# Minibinder design against a transposase DDE domain protein

The target is the transposase IS204/IS1001/IS1096/IS1165 DDE domain-containing protein from Bacteroidota.

Target sequence: MIAGTKADTVIAVIEKIALKQRNLVEEITLDMAGNMNLIAKKCFPNATRVTDRFHVQKLATEALQEIRIKYRWEAIDQENNAIEKAKKSKSNFESQILSNGDTLKQLLARSRYFLYKNKSRWTQNQTQRSSLLFELYPDILKAYDLTQDLRTIFEKKN

Starting binder sequence: MAKSREELREEAQELFREFQKKYYKAKRERKKKGGDSRASPSEIIEALLDLADDLQKLLKEEDEDE

Here is the predicted structure of the unmutated complex.
Amino acid sequence: MIAGTKADTVIAVIEKIALKQRNLVEEITLDMAGNMNLIAKKCFPNATRVTDRFHVQKLATEALQEIRIKYRWEAIDQENNAIEKAKKSKSNFESQILSNGDTLKQLLARSRYFLYKNKSRWTQNQTQRSSLLFELYPDILKAYDLTQDLRTIFEKKN
Amino acid sequence: MAKSREELREEAQELFREFQKKYYKAKRERKKKGGDSRASPSEIIEALLDLADDLQKLLKEEDEDE
């Protein structure tokens, strides 16, 4: 016989509390850890189970930064290759400069901070930089929009 | 046949659960391999962009009743 799972052990402990008392719990916030959905459903049948919006938003924002970091390393590699090409051909290296004065490398590095913020909180320079970033990297725009729209999805408006 | 607001919320929560699973699975796999995040798109990036697409489709279904 297989011994009870970790979830079964937790359920057994909680079920020592009378169902009448457990039914007073109206809402449980879950962070999607393993067996928590099963435990909540079994032990608190009257409670509404909701996903913690801030946890999902944190993970989505971290994944957005992964996209930015990936593109930043690609831009660094592109610049290093161009420097090596110029050196071998005995010509001057010339950086590709965007309309705001950034190279691609600088654009991606300087975009780290403002991607955590709603666009209403951007400075004028950040707004200009974000416009360039989103034009050049549509995947970053798609991901940024998701991180901002998550608040709307979880709002309790009727 | 429009979906209820509760049905839309439940579907969105399922999409979030799938994203979280993929996120933590990819983090564990990257840790085992020594964390070379420079070399290629990670499964985390793919999971995020899939979530964005799926949520966008879901939200458009909510607006179709107009």

All structures and binding outcomes here are computational predictions, and none comes from an experiment.

## 1. Tyrosine 23 to lysine, isoleucine 44 to valine

The starting binder, the initial template, receives a mutation in each helix: tyrosine 23 to lysine and isoleucine 44 to valine. Tyr23 lies against target Leu59 and hydrogen-bonds to Glu62, while Ile44 touches target Ala63. The design is far less likely to bind, by the model. It has no reliable placement on the target, and neither mutation can be singled out as the cause.

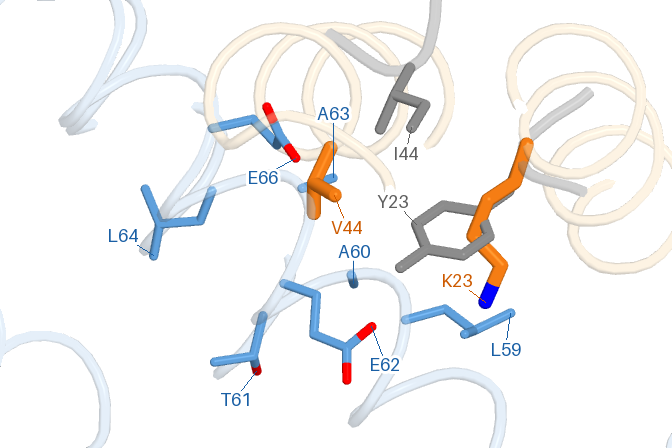
Tyrosine 23 to lysine and isoleucine 44 to valine, overlaid on the template's pose, with old side chains gray, new ones orange and target residues, including Leu59, Glu62 and Ala63, blue. Throughout, dashed lines are the polar contacts of just the one model drawn; a bond that most other predictions lack is treated as absent in the text.

## 2. Phenylalanine 19 to leucine

Phenylalanine 19 to leucine removes a helix 1 ring that rests on target Leu59, Ala60 and Ala63. The mutation is predicted to be severely damaging. No dependable complex emerges, possibly because leucine, though hydrophobic, cannot cover the small alanines as a flat ring does.

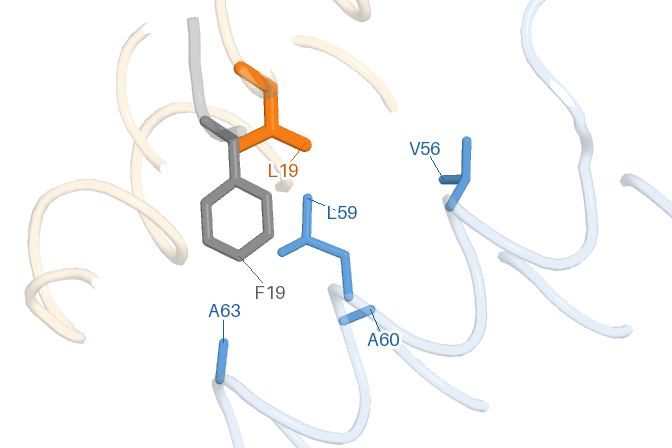
Phenylalanine 19 to leucine, beside target Val56, Leu59, Ala60 and Ala63.

## 3. Isoleucine 45 to leucine

In helix 2, isoleucine 45 to leucine reshapes a side chain that meets target Glu66, Ile67 and Lys70. By the model, this design is less likely to bind. Its position on the target is uncertain. The two residues are the same size, so the location of the branch probably matters.

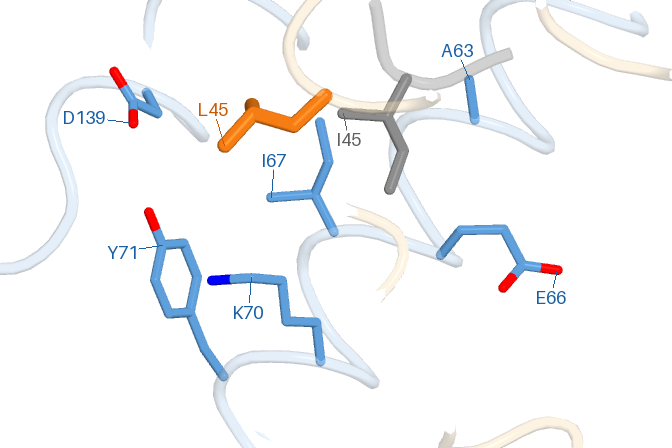
Isoleucine 45 to leucine, near target Glu66, Ile67 and Lys70.

## 4. Arginine 17 to glutamate

Arginine 17 to glutamate reverses a helix 1 charge that only grazes target Met32 and Asn37. The mutation is predicted to be tolerated, without a gain, and is not kept. Glu17 brushes target Arg49 and Thr51, which suggests a peripheral position where either charge is acceptable.

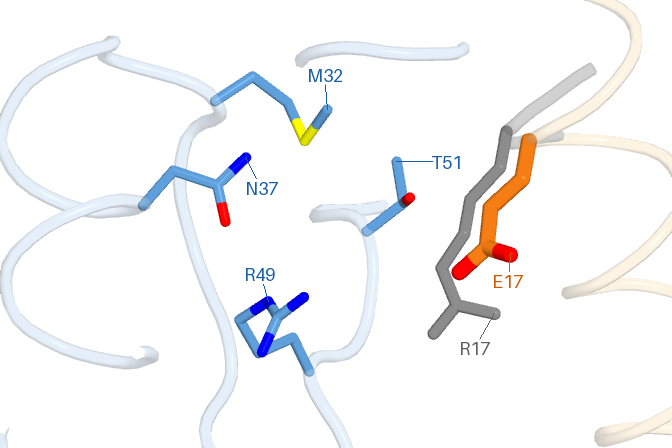
Arginine 17 to glutamate, with target Met32, Asn37, Arg49 and Thr51.

## 5. Phenylalanine 19 to histidine

Phenylalanine 19 to histidine swaps the ring over target Leu59, Ala60 and Ala63 for a smaller, polar one. The model finds the design much less likely to bind and cannot place it with confidence. Aromaticity alone seems insufficient on this nonpolar patch.

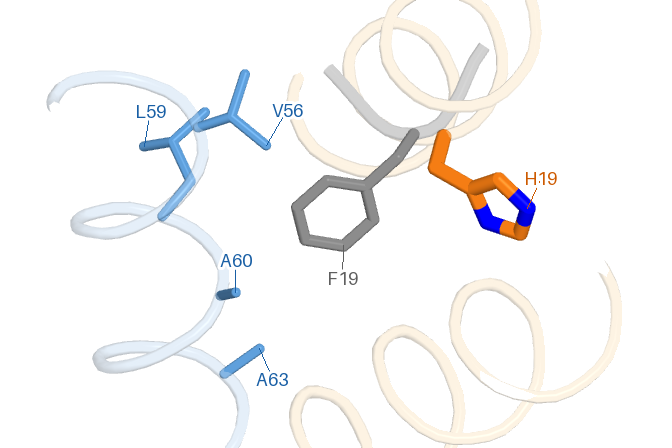
Phenylalanine 19 to histidine, overlaid on the template's pose near target Leu59, Ala60 and Ala63.

## 6. Phenylalanine 19 to leucine, alanine 52 to isoleucine

This design pairs phenylalanine 19 to leucine with alanine 52 to isoleucine. Phe19 covers target Leu59, Ala60 and Ala63, and Ala52, in helix 2, sits against target Lys142 and Leu146. The pair is predicted to be highly damaging, leaving no clear binding mode. Leu19 is already costly alone, so all that can be said of Ile52 is that it brings no rescue.

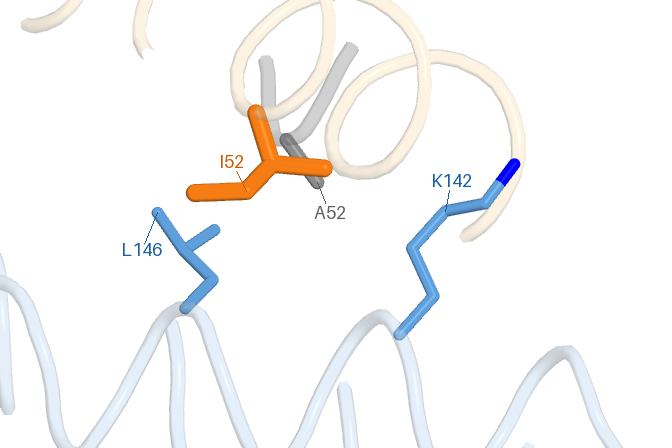
Alanine 52 to isoleucine, overlaid on the template's pose beside target Lys142 and Leu146.

## 7. Phenylalanine 16 to asparagine

Phenylalanine 16 to asparagine puts a small amide where a helix 1 ring contacts target Val56, Leu150 and Phe154. The design is about as likely to bind as the template, by the model, and is not adopted. It docks differently, with Asn16 skimming target Asp52, Phe54 and Val56, so the ring may still matter in the original arrangement.

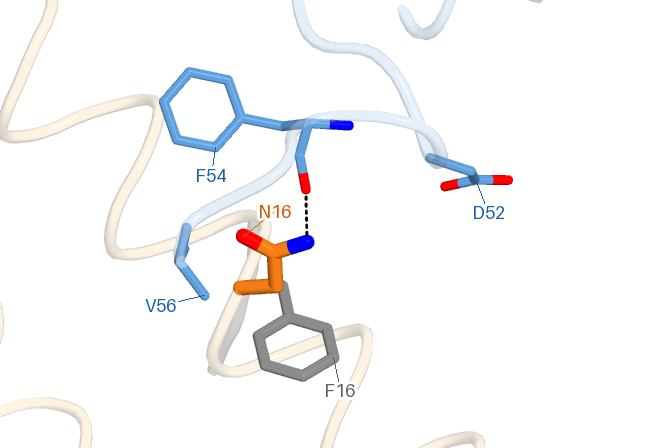
Phenylalanine 16 to asparagine near target Asp52, Phe54 and Val56, with the template overlaid on the new pose.

## 8. Tyrosine 24 to arginine, isoleucine 45 to leucine

Tyrosine 24 to arginine accompanies isoleucine 45 to leucine. Tyr24, in helix 1, hydrogen-bonds to target His55 and touches Leu59, while Ile45 meets target Glu66, Ile67 and Lys70. Together they are predicted to be very damaging, and no trustworthy pose results. The loss exceeds that from Leu45 alone, suggesting that Arg24 adds a cost.

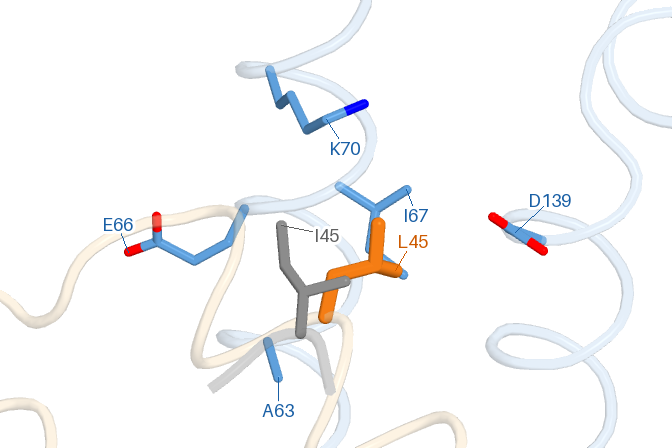
Isoleucine 45 to leucine, overlaid on the template's pose near target Glu66, Ile67 and Lys70.

## 9. Arginine 5 to valine

Near the start of helix 1, arginine 5 to valine replaces a residue in faint contact with target Lys157 and Asn158. The design is far more likely to bind, by the model, and becomes the template.

Val5 has no persistent target contact, but binder Arg9 and Ala12 now reach target Ile153, and binder Gln13 reaches target Phe154. Binder Phe16 leaves target Phe154, Phe19 leaves target Ala60, and Tyr24 loses its hydrogen bond to target His55. Removing a positive charge near target Lys156 and Lys157 may let this end of the helix settle closer.

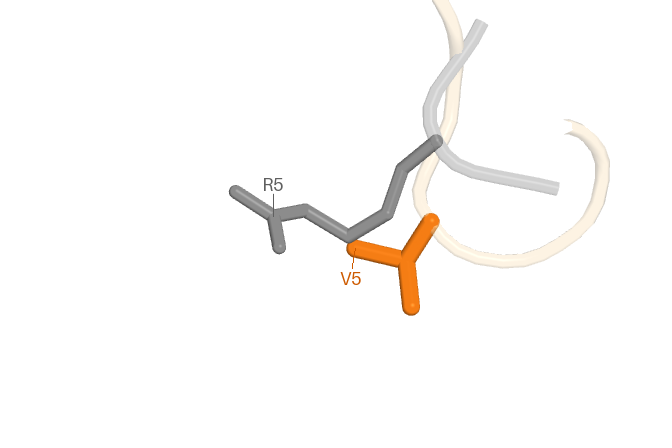
Arginine 5 to valine, with the previous template overlaid on the new pose and no target residue near enough to draw.

## 10. Glutamine 20 to methionine

Glutamine 20 to methionine alters a helix 1 residue that hydrogen-bonds to target His55 and lies against Met32 and Leu59. The mutation is predicted to be strongly damaging. Met20 touches target Asp31, Met32, His55, Val56 and Leu59 but lacks the hydrogen bond, and the newly gained contacts of binder Arg9, Ala12 and Gln13 disappear. The amide may position the helix in a way that broader packing cannot.

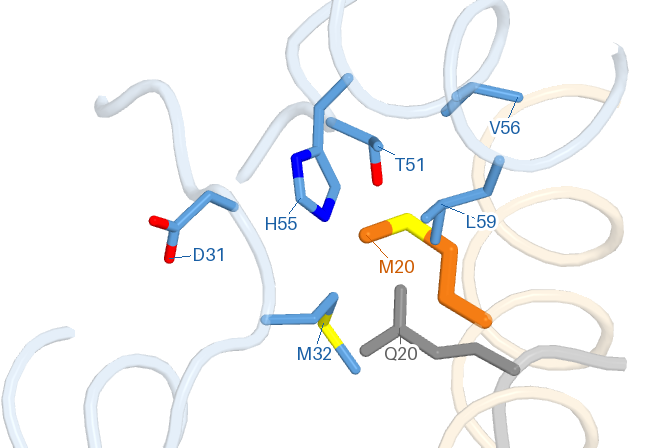
Glutamine 20 to methionine, among target Met32, His55, Val56 and Leu59.

## 11. Phenylalanine 19 to tryptophan

Phenylalanine 19 to tryptophan enlarges the ring that now rests on target Leu59 and Ala63. By the model, the design is much less likely to bind, and its pose is unresolved. Tryptophan is probably too bulky. Taken with leucine and histidine, it points to a site closely matched to phenylalanine.

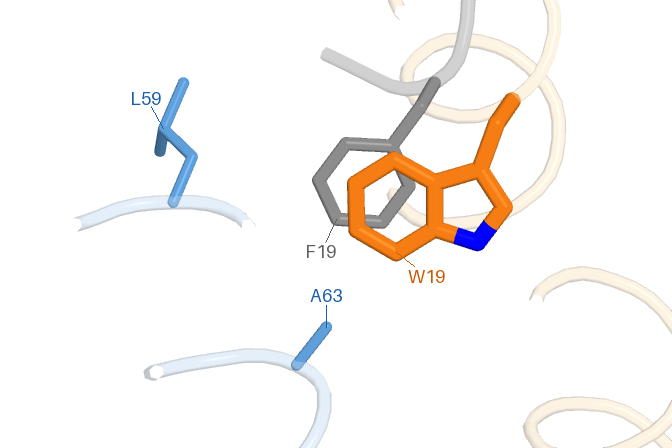
Phenylalanine 19 to tryptophan, beside target Leu59 and Ala63.

## 12. Arginine 9 to glutamine

Arginine 9 to glutamine neutralizes a helix 1 residue that forms a salt bridge with target Glu27 and touches Ile153. The mutation is predicted to be advantageous and joins Val5 in the template.

Gln9 hydrogen-bonds to the backbone of target Ile153 and Lys156 and lies against Ile153 and Phe154. Binder Val5, Leu8 and Ile44 gain contacts with target Lys156, Ile153 and Glu66, respectively. The shorter amide seems to fasten the binder where the target helix ends, outweighing the lost salt bridge.

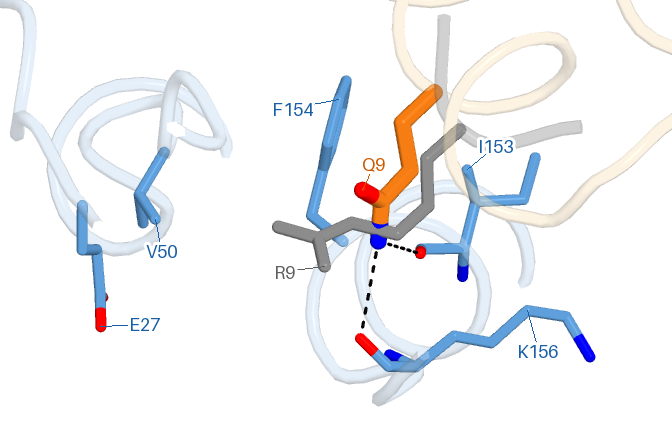
Arginine 9 to glutamine, with target Glu27, Ile153, Phe154 and Lys156.

## 13. Glutamate 10 to aspartate, tyrosine 23 to methionine

Glutamate 10 to aspartate and tyrosine 23 to methionine both fall in helix 1. Glu10 just reaches target Arg49, while Tyr23 contacts target Leu59 and hydrogen-bonds to Glu62. The model makes this design far less likely to bind.

Asp10 holds no stable contact, and Met23 meets target Leu59 and Ala63 without the hydrogen bond. Binder Lys27 loses its salt bridge to target Glu66, and binder Leu59 leaves target Asp149. Losing tyrosine is a plausible cause, as in design 1, but neither design isolates it.

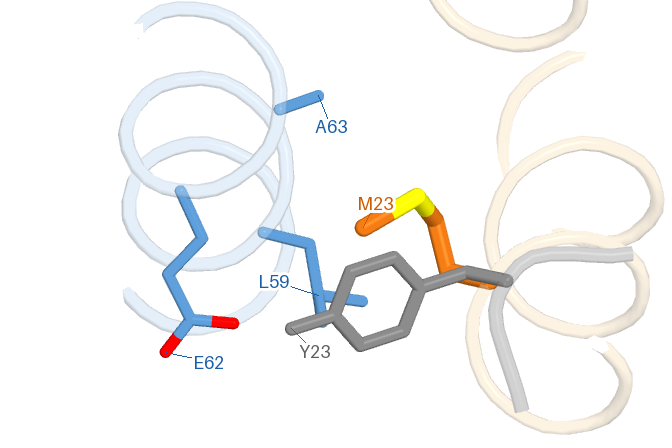
Tyrosine 23 to methionine, beside target Leu59, Glu62 and Ala63.

## 14. Glutamine 13 to isoleucine, isoleucine 44 to asparagine

Glutamine 13 to isoleucine is combined with isoleucine 44 to asparagine. Gln13, in helix 1, touches target Met32 and Phe154, and Ile44 touches target Ala63 and Glu66. The combination is predicted to be damaging.

Ile13 keeps the same partners, whereas Asn44 gives up Ala63 and hydrogen-bonds to Glu66. Binder Tyr23 moves its hydrogen bond from target Glu62 to Glu66, which loses its salt bridge with binder Arg30 and its contact with binder Ile45. This reshuffling may explain the loss, though Ile13 could also contribute.

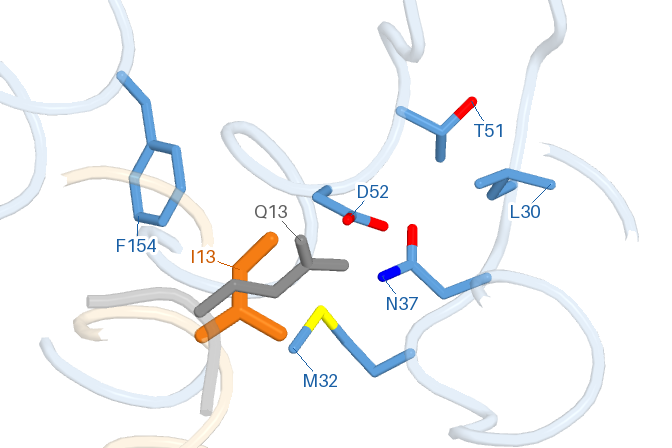
Glutamine 13 to isoleucine, near target Met32, Thr51 and Phe154.

## 15. Leucine 55 to asparagine

Leucine 55 to asparagine introduces a polar group where helix 2 meets target Leu146, Asp149, Leu150 and Ile153. The design is much less likely to bind, by the model. Asn55 makes no lasting contact, the binder shifts, and its Ile44 leaves target Glu66. This largely hydrophobic patch probably offers an amide too little in return for shedding water.

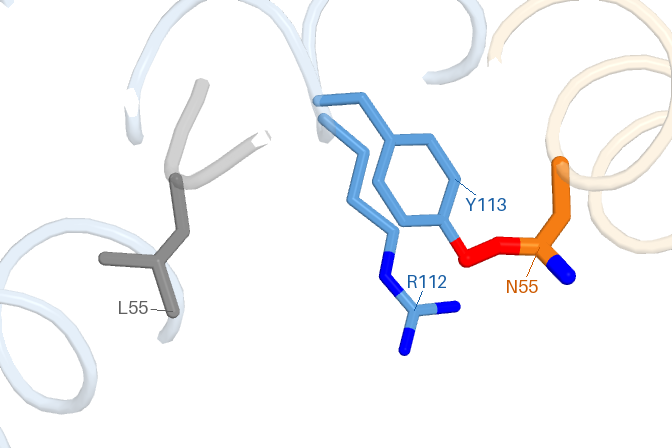
Leucine 55 to asparagine near target Arg112 and Tyr113, with the template overlaid on the new pose.

## 16. Glutamine 20 to asparagine, leucine 49 to isoleucine

Here glutamine 20 to asparagine comes with leucine 49 to isoleucine. Gln20 hydrogen-bonds to target His55 and touches Met32 and Leu59, while Leu49, in helix 2, contacts target Asp139 and Lys142. The pair is predicted to be severely damaging.

The binder takes another pose, with Asn20 grazing target Thr51 and Ile49 against target Lys142 and Leu146. Asparagine may be too short to reach His55, consistent with design 10, but its effect cannot be separated from that of Ile49.

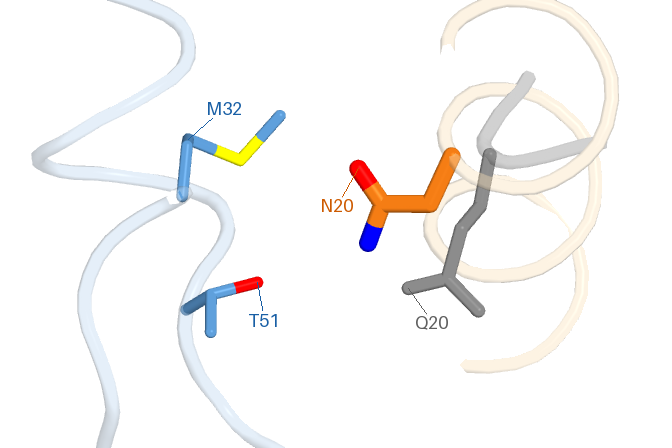
Glutamine 20 to asparagine near target Met32 and Thr51, with the template overlaid on the new pose.

## 17. Proline 41 to arginine, leucine 48 to phenylalanine

Proline 41 to arginine and leucine 48 to phenylalanine both lie in helix 2. Pro41 hardly reaches target Glu66, and Leu48 sits among target Ala63, Leu64, Ala143 and Leu146. By the model, the design is more likely to bind, and both mutations enter the template.

Arg41 lies along target Glu66, Ile69 and Lys70 and forms a salt bridge with Glu66, while binder Lys27 loses its own. Phe48 keeps leucine's partners and adds target Ala60 and Thr147, and binder Leu49 gains target Ile67. The benefit could come from a better-filled groove, the new charge pair or both.

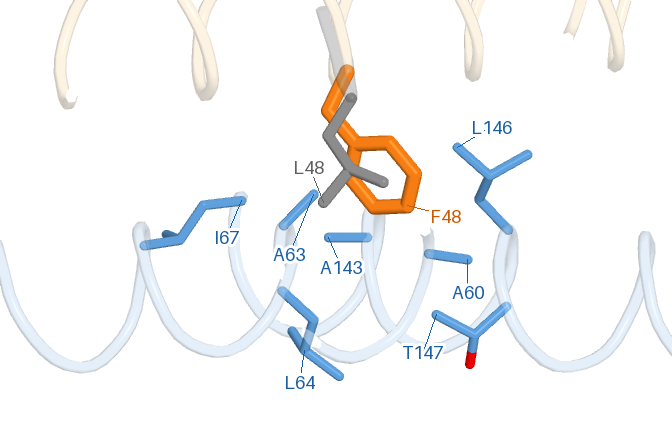
Leucine 48 to phenylalanine, among target Ala60, Ala63, Leu64, Ala143, Leu146 and Thr147.

## 18. Aspartate 65 to serine

Aspartate 65 to serine removes a charge near the binder's C-terminus that has no regular target partner. The mutation is predicted to be tolerated, and the template is unchanged. Ser65 also stays free of the target, which likely explains the neutral result.

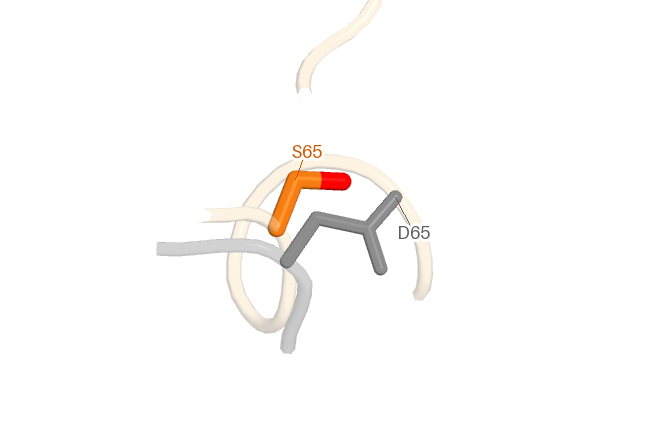
Aspartate 65 to serine, with the template overlaid on the new pose and no target residue near enough to draw.

## 19. Glutamine 56 to arginine

Glutamine 56 to arginine adds a charge where helix 2 lightly touches target Asp149. The model finds the design about equally likely to bind, and the mutation is not carried forward. Arg56 only brushes target Asp145, apparently too loosely for the opposite charges to help.

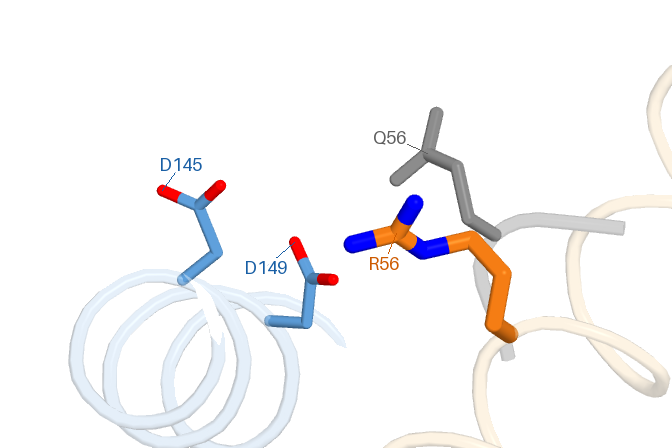
Glutamine 56 to arginine, near target Asp145 and Asp149.

## The best design and what the target favors

Design 17 is the best overall and is far more likely to bind than the starting binder, by the model. It carries Val5, Gln9, Arg41 and Phe48, and its interface is predicted with confidence.

Final sequence: MAKSVEELQEEAQELFREFQKKYYKAKRERKKKGGDSRASRSEIIEAFLDLADDLQKLLKEEDEDE

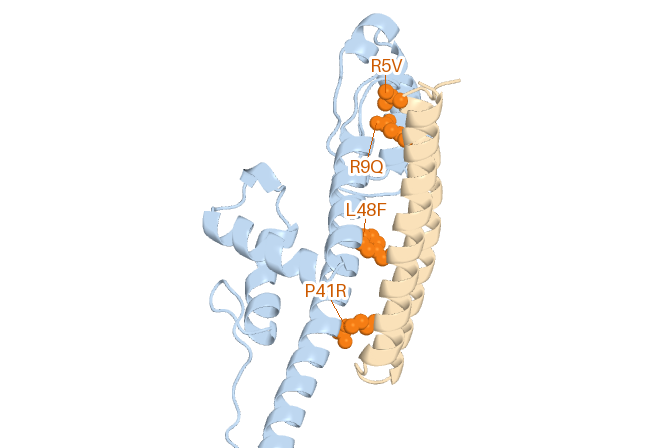
The final complex, with the target pale blue, the binder pale orange and side chains that differ from the start as orange spheres.

The predictions favor two helices that present closely fitted hydrophobic side chains. Binder position 19 prefers phenylalanine over target Ala63, position 45 prefers isoleucine by target Ile67, and position 55 suits leucine against target Leu146, Leu150 and Ile153. Phenylalanine at 48, between the target's helices, and arginine at 41, beside target Glu66, are favored as a pair.

Polar groups appear most useful where they have specific partners: binder Gln20 with target His55, and binder Gln9 with the backbone of target Ile153 and Lys156. Near the target's lysine-bearing end, the neutral Val5 and Gln9 are preferred to arginines. Binder Tyr23, Tyr24 and Ile44 seem worth keeping, though that evidence comes only from paired mutations.

The predictions argue against resizing the ring at binder position 19, making position 55 polar, or trading the hydrogen bond at 20 for extra packing. Peripheral positions 17, 56 and 65 accept the substitutions tried, with no predicted gain.